A helical surface that mixes exposed hydrocarbon with charged and hydrogen-bonding groups poses a double problem: a binder has to cover the greasy patches without burying polar groups unpartnered. The site on this bacterial Fido domain-containing protein was such a surface, with loops along its edges.

Target sequence: MRLLTLIEVLTLHHRVIEQSGGAFGIRDLGLLESAIAQPRMTFSGEELYPSLLAKAAALGFSIIMNHPFVDGNKRTGHAVMETFLVLNGMEIETSVDEQECVVLAIASGELGREALVEWLKGNTIAR

Starting nanobody (VHH): AVQLQASGGGFVQPGGSLRLSCAASGFTFSNGDMGWFRQAPGKEREFVSAIIWSPDIPYYADSVKGRFTISRDNSKNTVYLQMNSLRAEDTATYYCAALEEWWDWFDEDKYYWGQGTQVTVSS

Co-folded model of the target and the binder:
């Protein structure tokens, strides 16, 4: 399981801001580190997110909802989740517009993390 | 093969300074992102600082802000960490890491770790 590091997430943030605008930078490093740590979290020795898709959802959801960046949290969370899946042999197979709708639904509180896992199950393919 | 060589560690008294270097071979840093992590015995590896290309923007852990400065020299394929006002809690093995290219992540793994250099801050 290939996990993303803080450097890689910061790189993605910079690419997102360059491509679509906004301000560079971290608003809260602790919240960013917490989001990046989600895929490896355990409780009583058991992984909280044991599957690849559960880990991807936890990562993307946490970046979007923790709001760790000054700007581009939705776009960065989306890019980070997509990159995590690709590095682990999966890709999201839907239109960019549908993916953006899902990200907006997460940010508004309409789509929870478990619902995101179910959406990923129906909308990812092996690479 | 790509190699990252960290150096410049040593023994220093509290309040002292050290300058770490991380030199790369096997690729060119001109578009790369680089950073430093550290690990004390019995603790998890933690983020210290990064410099992210385009533009070069430095990032720091809260515990080192104002005391450490990251910089790089692309002509030497080297990143530096200037560590001032060192404290006992800065004692750790310091590791550098580099990401070679940002736009080609999906096709191959271009993330590299160097071997560590020991920093010991004690009276």
């Amino acid at each position: 399981m290939r996990l993303l590091t803080l450097i890689e997430v910061l790189t993605l943030h910079h690419r997102v801001i360059e491509q679509s605008g906004g301000a560079f930078g971290i608003r809260d490093l602790g919240l960013l580190e917490s989001a990046i740590a989600q895929p490896r979290m355990t409780f009583s020795g058991e992984e909280l997110y044991p599957s690849l898709l559960a880990k991807a959802a936890a990562l993307g959801f946490s970046i979007i909802m923790n709001h760790p960046f000054v700007d581009g949290n939705k776009r960065t969370g989306h890019a980070v989740m997509e990159t995590f899946l690709v590095l682990n042999g999966m890709e999201i197979e839907t239109s960019v517009d549908e993916q953006e709708c899902v990200v907006l639904a997460i940010a508004s509180g309409e789509l929870g993390r478990e619902a995101l896992v179910e959406w990923l199950k129906g909308n990812t393919i092996a690479r | 093969a790509v190699q990252l060589q960290a150096s410049g560690g040593g023994f220093v008294q509290p309040g002292g300074s050290l300058r770490l270097s991380c030199a790369a071979s096997g690729f060119t840093f001109s578009n790369g992102d680089m950073g430093w992590f550290r690990q004390a015995p019995g603790k998890e590896r933690e983020f210290v600082s990064a410099i992210i290309w385009s533009p070069d923007i430095p990032y720091y852990a809260d515990s080192v802000k104002g005391r450490f400065t990251i910089s790089r020299d692309n002509s030497k394929n080297t990143v530096y960490l200037q560590m001032n006002s060192l404290r006992a809690e800065d004692t750790a093995t310091y590791y550098c890491a580099a990401l070679e290219e940002w736009w080609d992540w999906f096709d191959e793994d271009k993330y590299y770790w160097g071997q560590g250099t020991q920093v010991t801050v004690s009276s």

Every structure and binding effect described here was computed rather than measured. Residues are numbered sequentially along each chain, not by an antibody scheme. Each variant was made by changing the template, meaning the best binder up to that point.

## Variant 1: Y111F

Binder Y111, in CDR3, hydrogen-bonded to target T5 and lay against T5, I7 and E8. Following Y111F, the target was predicted to be bound far more weakly than by the template. No reliable binding pose emerged. Only the hydroxyl had been removed, suggesting that an aromatic ring here depended on that polar anchor.

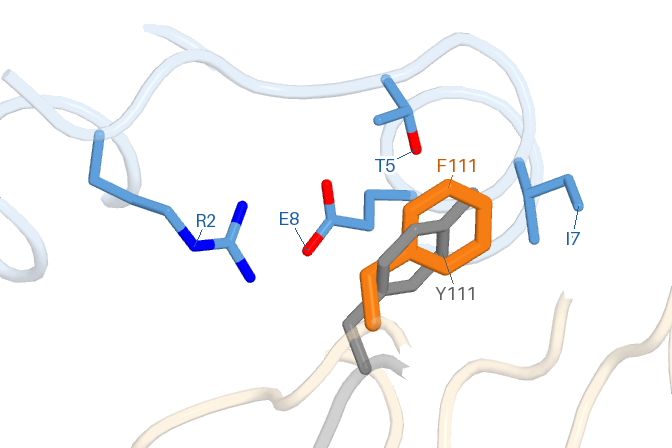
Y111F is overlaid on the template's pose, with the old side chain gray, the new one orange and target R2, T5, I7 and E8 blue. Here and below, any dashes link polar atoms that lie close in one sampled model; a bond that most other predictions lack is treated as absent in the text.

## Variant 2: L99P

Binder L99, in CDR3, rested on target E8 and T11. The binder with L99P was predicted to underperform the template by a wide margin, and could not be placed with confidence. Proline has less reach and no backbone NH, so it may have disturbed both packing and loop shape.

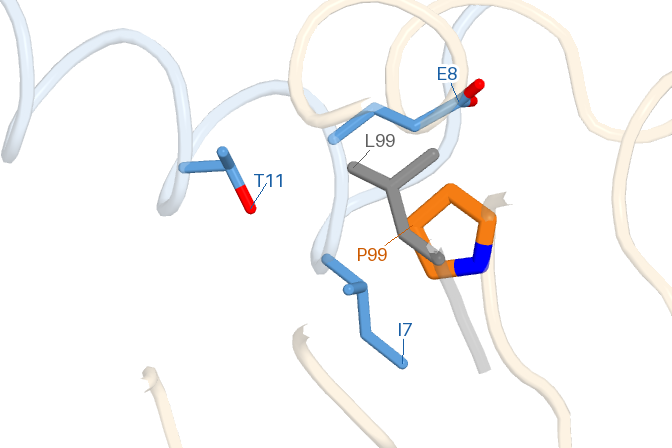
L99P is overlaid on the template's pose near target I7, E8 and T11.

## Variant 3: Y59V, L99Y, F106W

Binder Y59, in CDR2, lay against target L10, H14, G25 and I26 and hydrogen-bonded to H14. In CDR3, L99 touched target E8 and T11, and F106 touched target T83 and V86. The computed outcome of the three changes was a greatly destabilized complex, with no dependable pose. Valine could not have matched tyrosine's reach, and the two larger rings may have crowded the interface, but these effects were not separable.

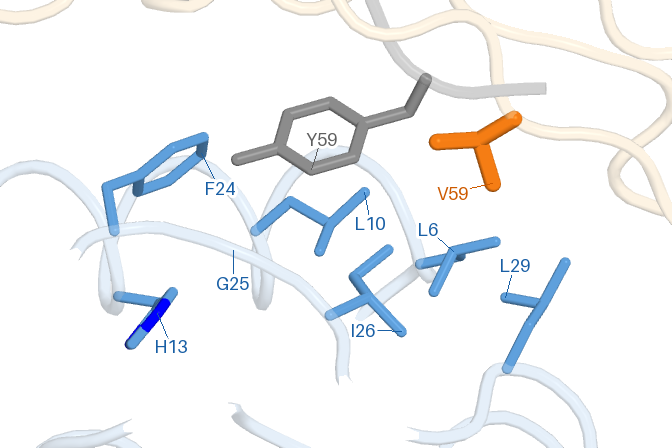
Y59V is shown with target residues including L10, H13, F24 and I26.

## Variant 4: L99V

This change shortened the binder leucine that met target E8 and T11. L99V was expected to weaken binding severely. No convincing complex formed, perhaps because valine, though still hydrophobic, was too short to pack against the helix.

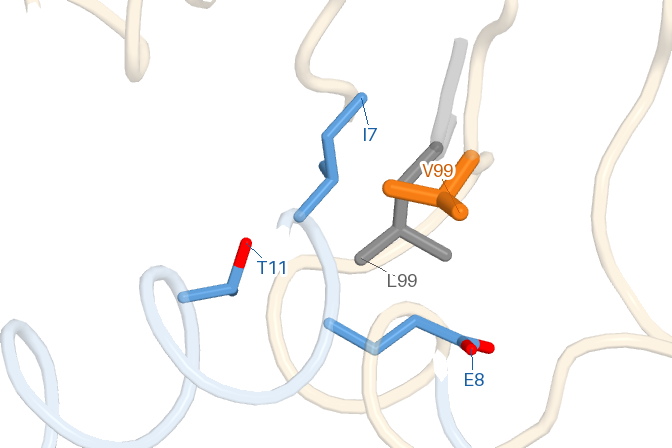
L99V is overlaid on the template's pose beside target I7, E8 and T11.

## Variant 5: D33L, F106Y, Y111V

Binder D33, in CDR1, hydrogen-bonded to target T11. Binder F106 touched target T83 and V86, and binder Y111 met target T5, I7 and E8. The variant showed much poorer predicted binding and no reliable pose. Removing two hydrogen-bonding side chains was a plausible cause, though no single change could be blamed.

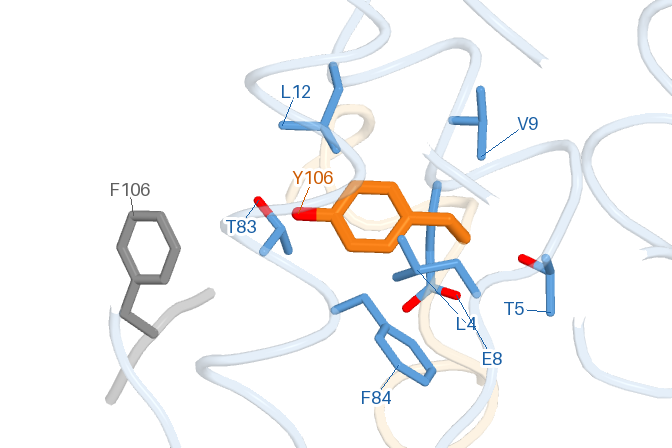
F106Y is overlaid on the template's pose near target E8, L12, T83 and F84.

## Variant 6: W105K

Binder W105, in CDR3, only grazed target T83 and L87. The predicted outcome of W105K was a gain in binding, and this variant became the template.

K105 made no lasting contact with the target, but binder W53 now packed against target R15, and binder W102 against target E8. The benefit therefore seemed indirect. Replacing a bulky, little-used ring with a flexible, water-friendly side chain may have let the loops settle better.

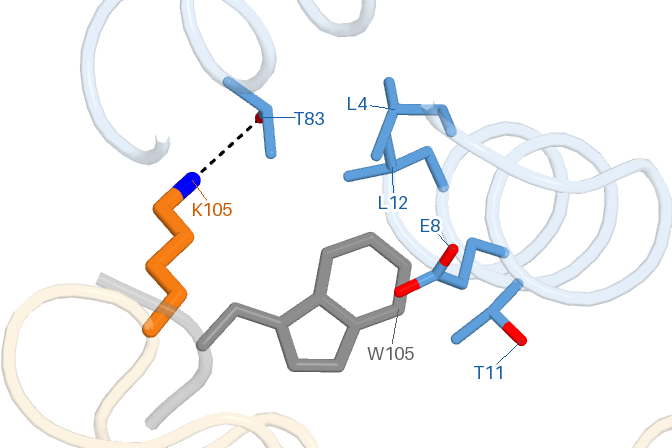
W105K is shown with target L4, E8, T11, L12 and T83.

## Variant 7: Y59F

Binder Y59 covered target L10, H14, G25 and I26 and hydrogen-bonded to H14. Following Y59F, the target was expected to be held far less well than by the template. No trustworthy pose was found. Because the ring was retained, the loss pointed to the hydroxyl and its bond to the histidine.

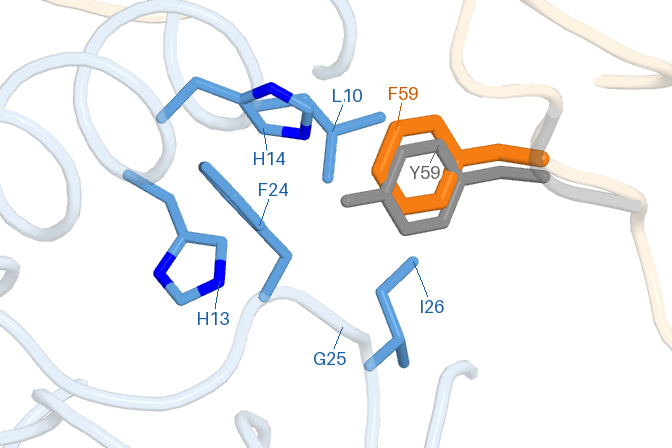
Y59F is overlaid on the template's pose near target L10, H14, G25 and I26.

## Variant 8: P55L, L99R, F106Y

Binder P55, in CDR2, sat against target F24, while binder L99 touched target E8 and T11, and binder F106 touched target V86. The binder with these changes fell far short of the template in the prediction and had no credible pose. Arginine might have paired with target E8, but could also have forced a charge into a tightly packed spot. The other two changes left the cause uncertain.

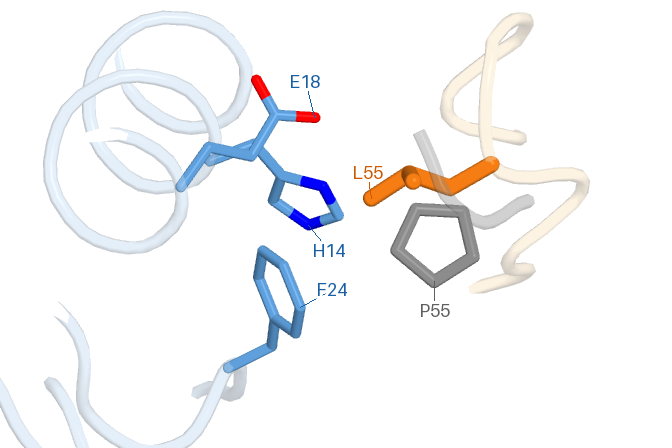
P55L is overlaid on the template's pose near target H14, E18 and F24.

## Variant 9: S54M, L99I, Y111L

Binder S54, in CDR2, hydrogen-bonded to target E18. Binder L99 touched target E8 and T11, and binder Y111 bonded to target T5 while covering T5, I7 and E8. Together, the changes were predicted to stabilize the complex, and all three joined W105K in the template.

M54 packed against target E18, I99 reached target I7 as well as E8 and T11, and L111 kept only target E8. Elsewhere, binder F106 gained target L12, while binder F47 and W53 lost their packing with target L29 and R15, respectively. Better-fitting hydrocarbon may have outweighed the two lost hydrogen bonds, though this variant alone could not assign the credit. The bond to target T5 was evidently dispensable in this combination.

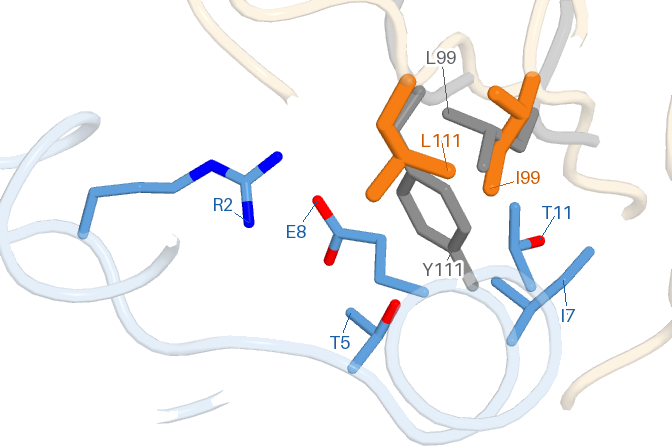
Y111L and L99I are shown with target R2, T5, I7, E8 and T11.

## Variant 10: A50I, Y59S, W102T

In CDR2, A50 touched target I7, and Y59 held the patch around target H14. In CDR3, W102 lay against target R15. The three changes were expected to weaken binding greatly, and no dependable pose remained. Losing two aromatic surfaces probably hurt, and isoleucine may have been too bulky for the alanine's place.

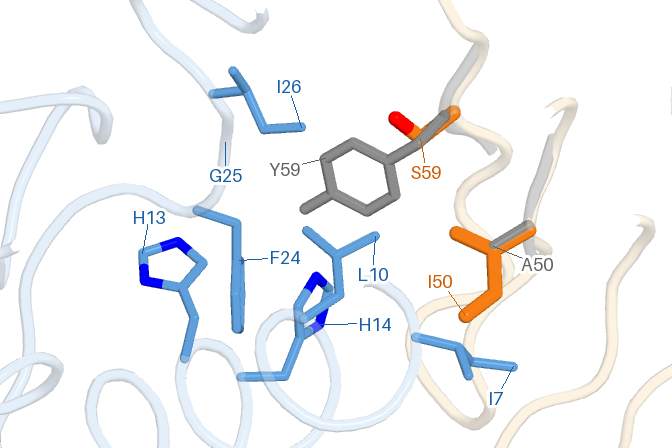
Y59S and A50I are overlaid on the template's pose near target I7, L10, H14 and I26.

## Variant 11: I57T

Binder I57, in CDR2, touched target H14 and F24. The I57T variant showed essentially unchanged predicted binding, and the template kept isoleucine. T57 still met target H14 but no longer F24, suggesting that this particular contact with the phenylalanine contributed little.

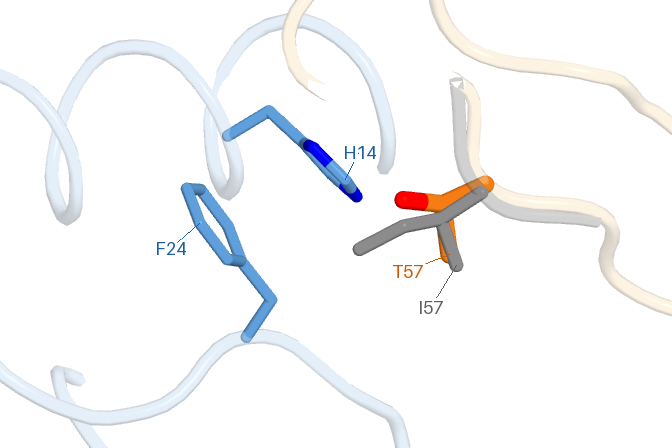
I57T is shown with target H14 and F24.

## Variant 12: Y59F, F106D, D107R

Binder Y59 hydrogen-bonded to target H14. In CDR3, F106 now lay among target E8, T11, L12 and T83, and D107 only brushed target V86 and R127. The computed outcome was a large loss of binding, with no reliable pose. Y59F had already been damaging alone and may have sufficed, while aspartate at 106 could also have repelled target E8.

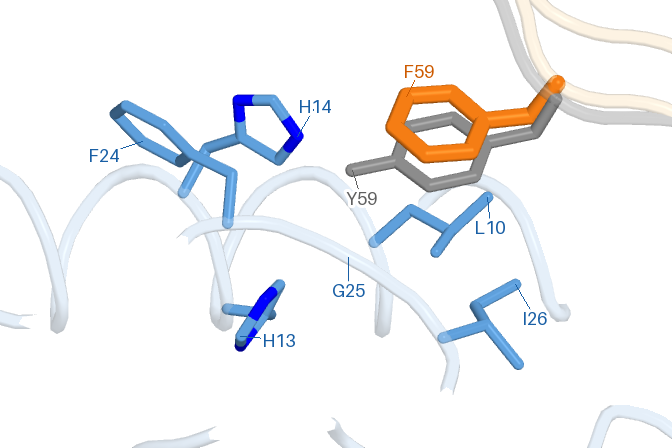
Y59F is overlaid on the template's pose beside target L10, H13, H14 and F24.

## Variant 13: D104M, F106S, D109T

All three changes fell in CDR3. D104 skimmed target R15 and Q19, F106 packed among target E8, T11, L12 and T83, and D109 formed a salt bridge with target R2 while lying near the like-charged target E8. Following these changes, the target was predicted to be bound far worse, and the binder found no convincing position. Losing the ring and the salt bridge probably outweighed any relief of repulsion.

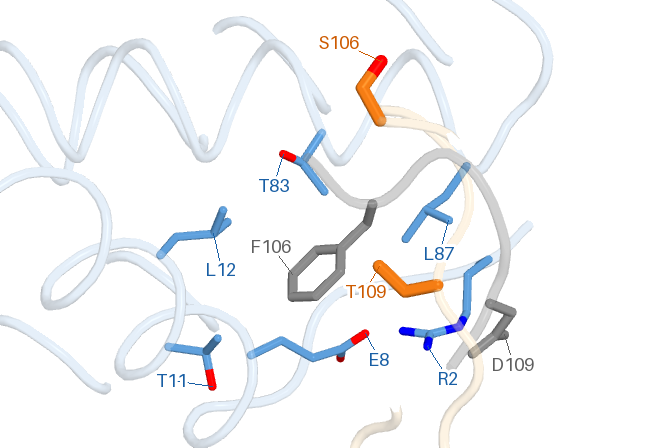
F106S and D109T are overlaid on the template's pose near target R2, E8, L12 and T83.

## Variant 14: I99L

Binder I99 touched target I7, E8 and T11, and this change restored the original leucine. The binder with I99L was predicted to underperform the template severely, with no trustworthy pose. The two residues are isomers, so shape was the likely reason. Leucine had served alongside binder S54 and Y111, but with M54 and L111, isoleucine's contact with target I7 may have become necessary.

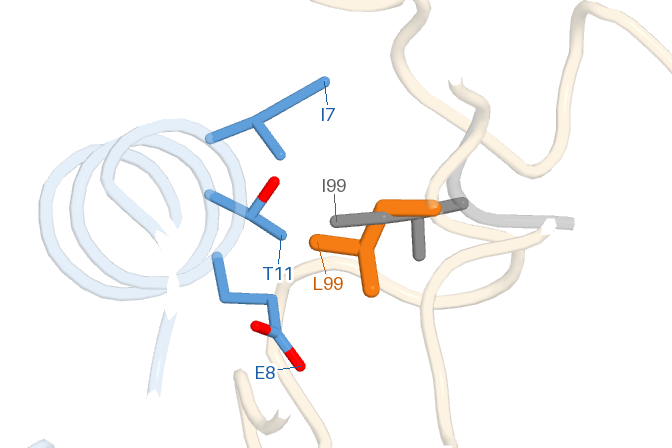
I99L is overlaid on the template's pose near target I7, E8 and T11.

## Variant 15: I99L, D104N, F106Y

Binder I99 and F106 both touched target E8 and T11, among other neighbors, while binder D104 hardly reached target R15 and Q19. The modelled outcome was a strongly destabilized complex with no dependable pose. I99L alone could have accounted for this, so the variant said little about the other two changes.

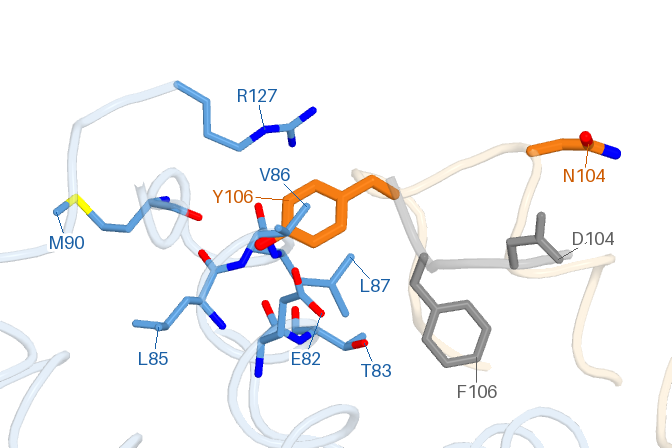
F106Y and D104N are overlaid on the template's pose near target T83, V86, L87 and R127.

## Variant 16: L111F

Binder L111 rested against target E8. L111F was expected to weaken binding greatly. The binder shifted its pose, and F111 made no persistent contact with the target. Phenylalanine had now fared poorly here in two backgrounds, suggesting that a rigid ring without a hydroxyl suited this partly polar spot badly.

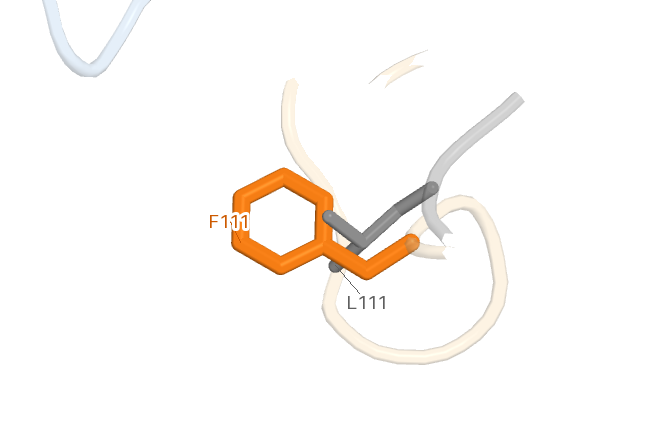
L111F is shown with the old binder overlaid on the new pose, where no target residue is close enough to be drawn.

## The final design and what the target wanted

The best design was variant 9, carrying S54M, L99I, W105K and Y111L. It was predicted to bind far better than the starting nanobody, with a confidently modelled interface.

Final sequence: AVQLQASGGGFVQPGGSLRLSCAASGFTFSNGDMGWFRQAPGKEREFVSAIIWMPDIPYYADSVKGRFTISRDNSKNTVYLQMNSLRAEDTATYYCAAIEEWWDKFDEDKLYWGQGTQVTVSS

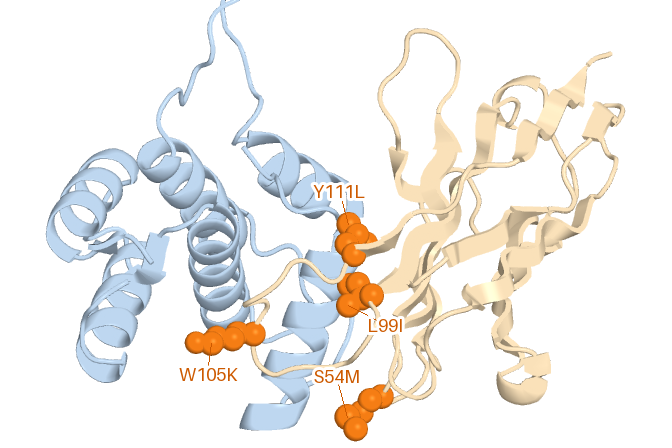
The final complex is shown with the target pale blue, the binder pale orange and the side chains that differ from the start as orange spheres.

The predictions most clearly favored tyrosine at binder position 59, covering target L10, G25 and I26 and bonding to H14, and isoleucine at 99, fitted against target I7, E8 and T11. Leucine at 111 worked alongside that isoleucine and methionine at 54. Lysine was preferred to tryptophan at 105, and position 57 tolerated threonine.

The modelled interface also used binder F37, F47, A50 and I52 over target L6, I7 and L10, binder P55 against target F24, and the CDR3 rings W102 and F106 against target R15 and the L12 region. Binder D33, E44 and D109 supplied polar partners for target T11, R40 and R2, respectively. None of these binder residues was changed alone, so their individual importance remained uncertain.

The predictions argued against phenylalanine at binder 59 or 111, proline or valine at 99, and a return to leucine at 99 in the final background. Even conservative changes were costly at these positions, where the target appeared to require a precise shape or a well-placed hydroxyl.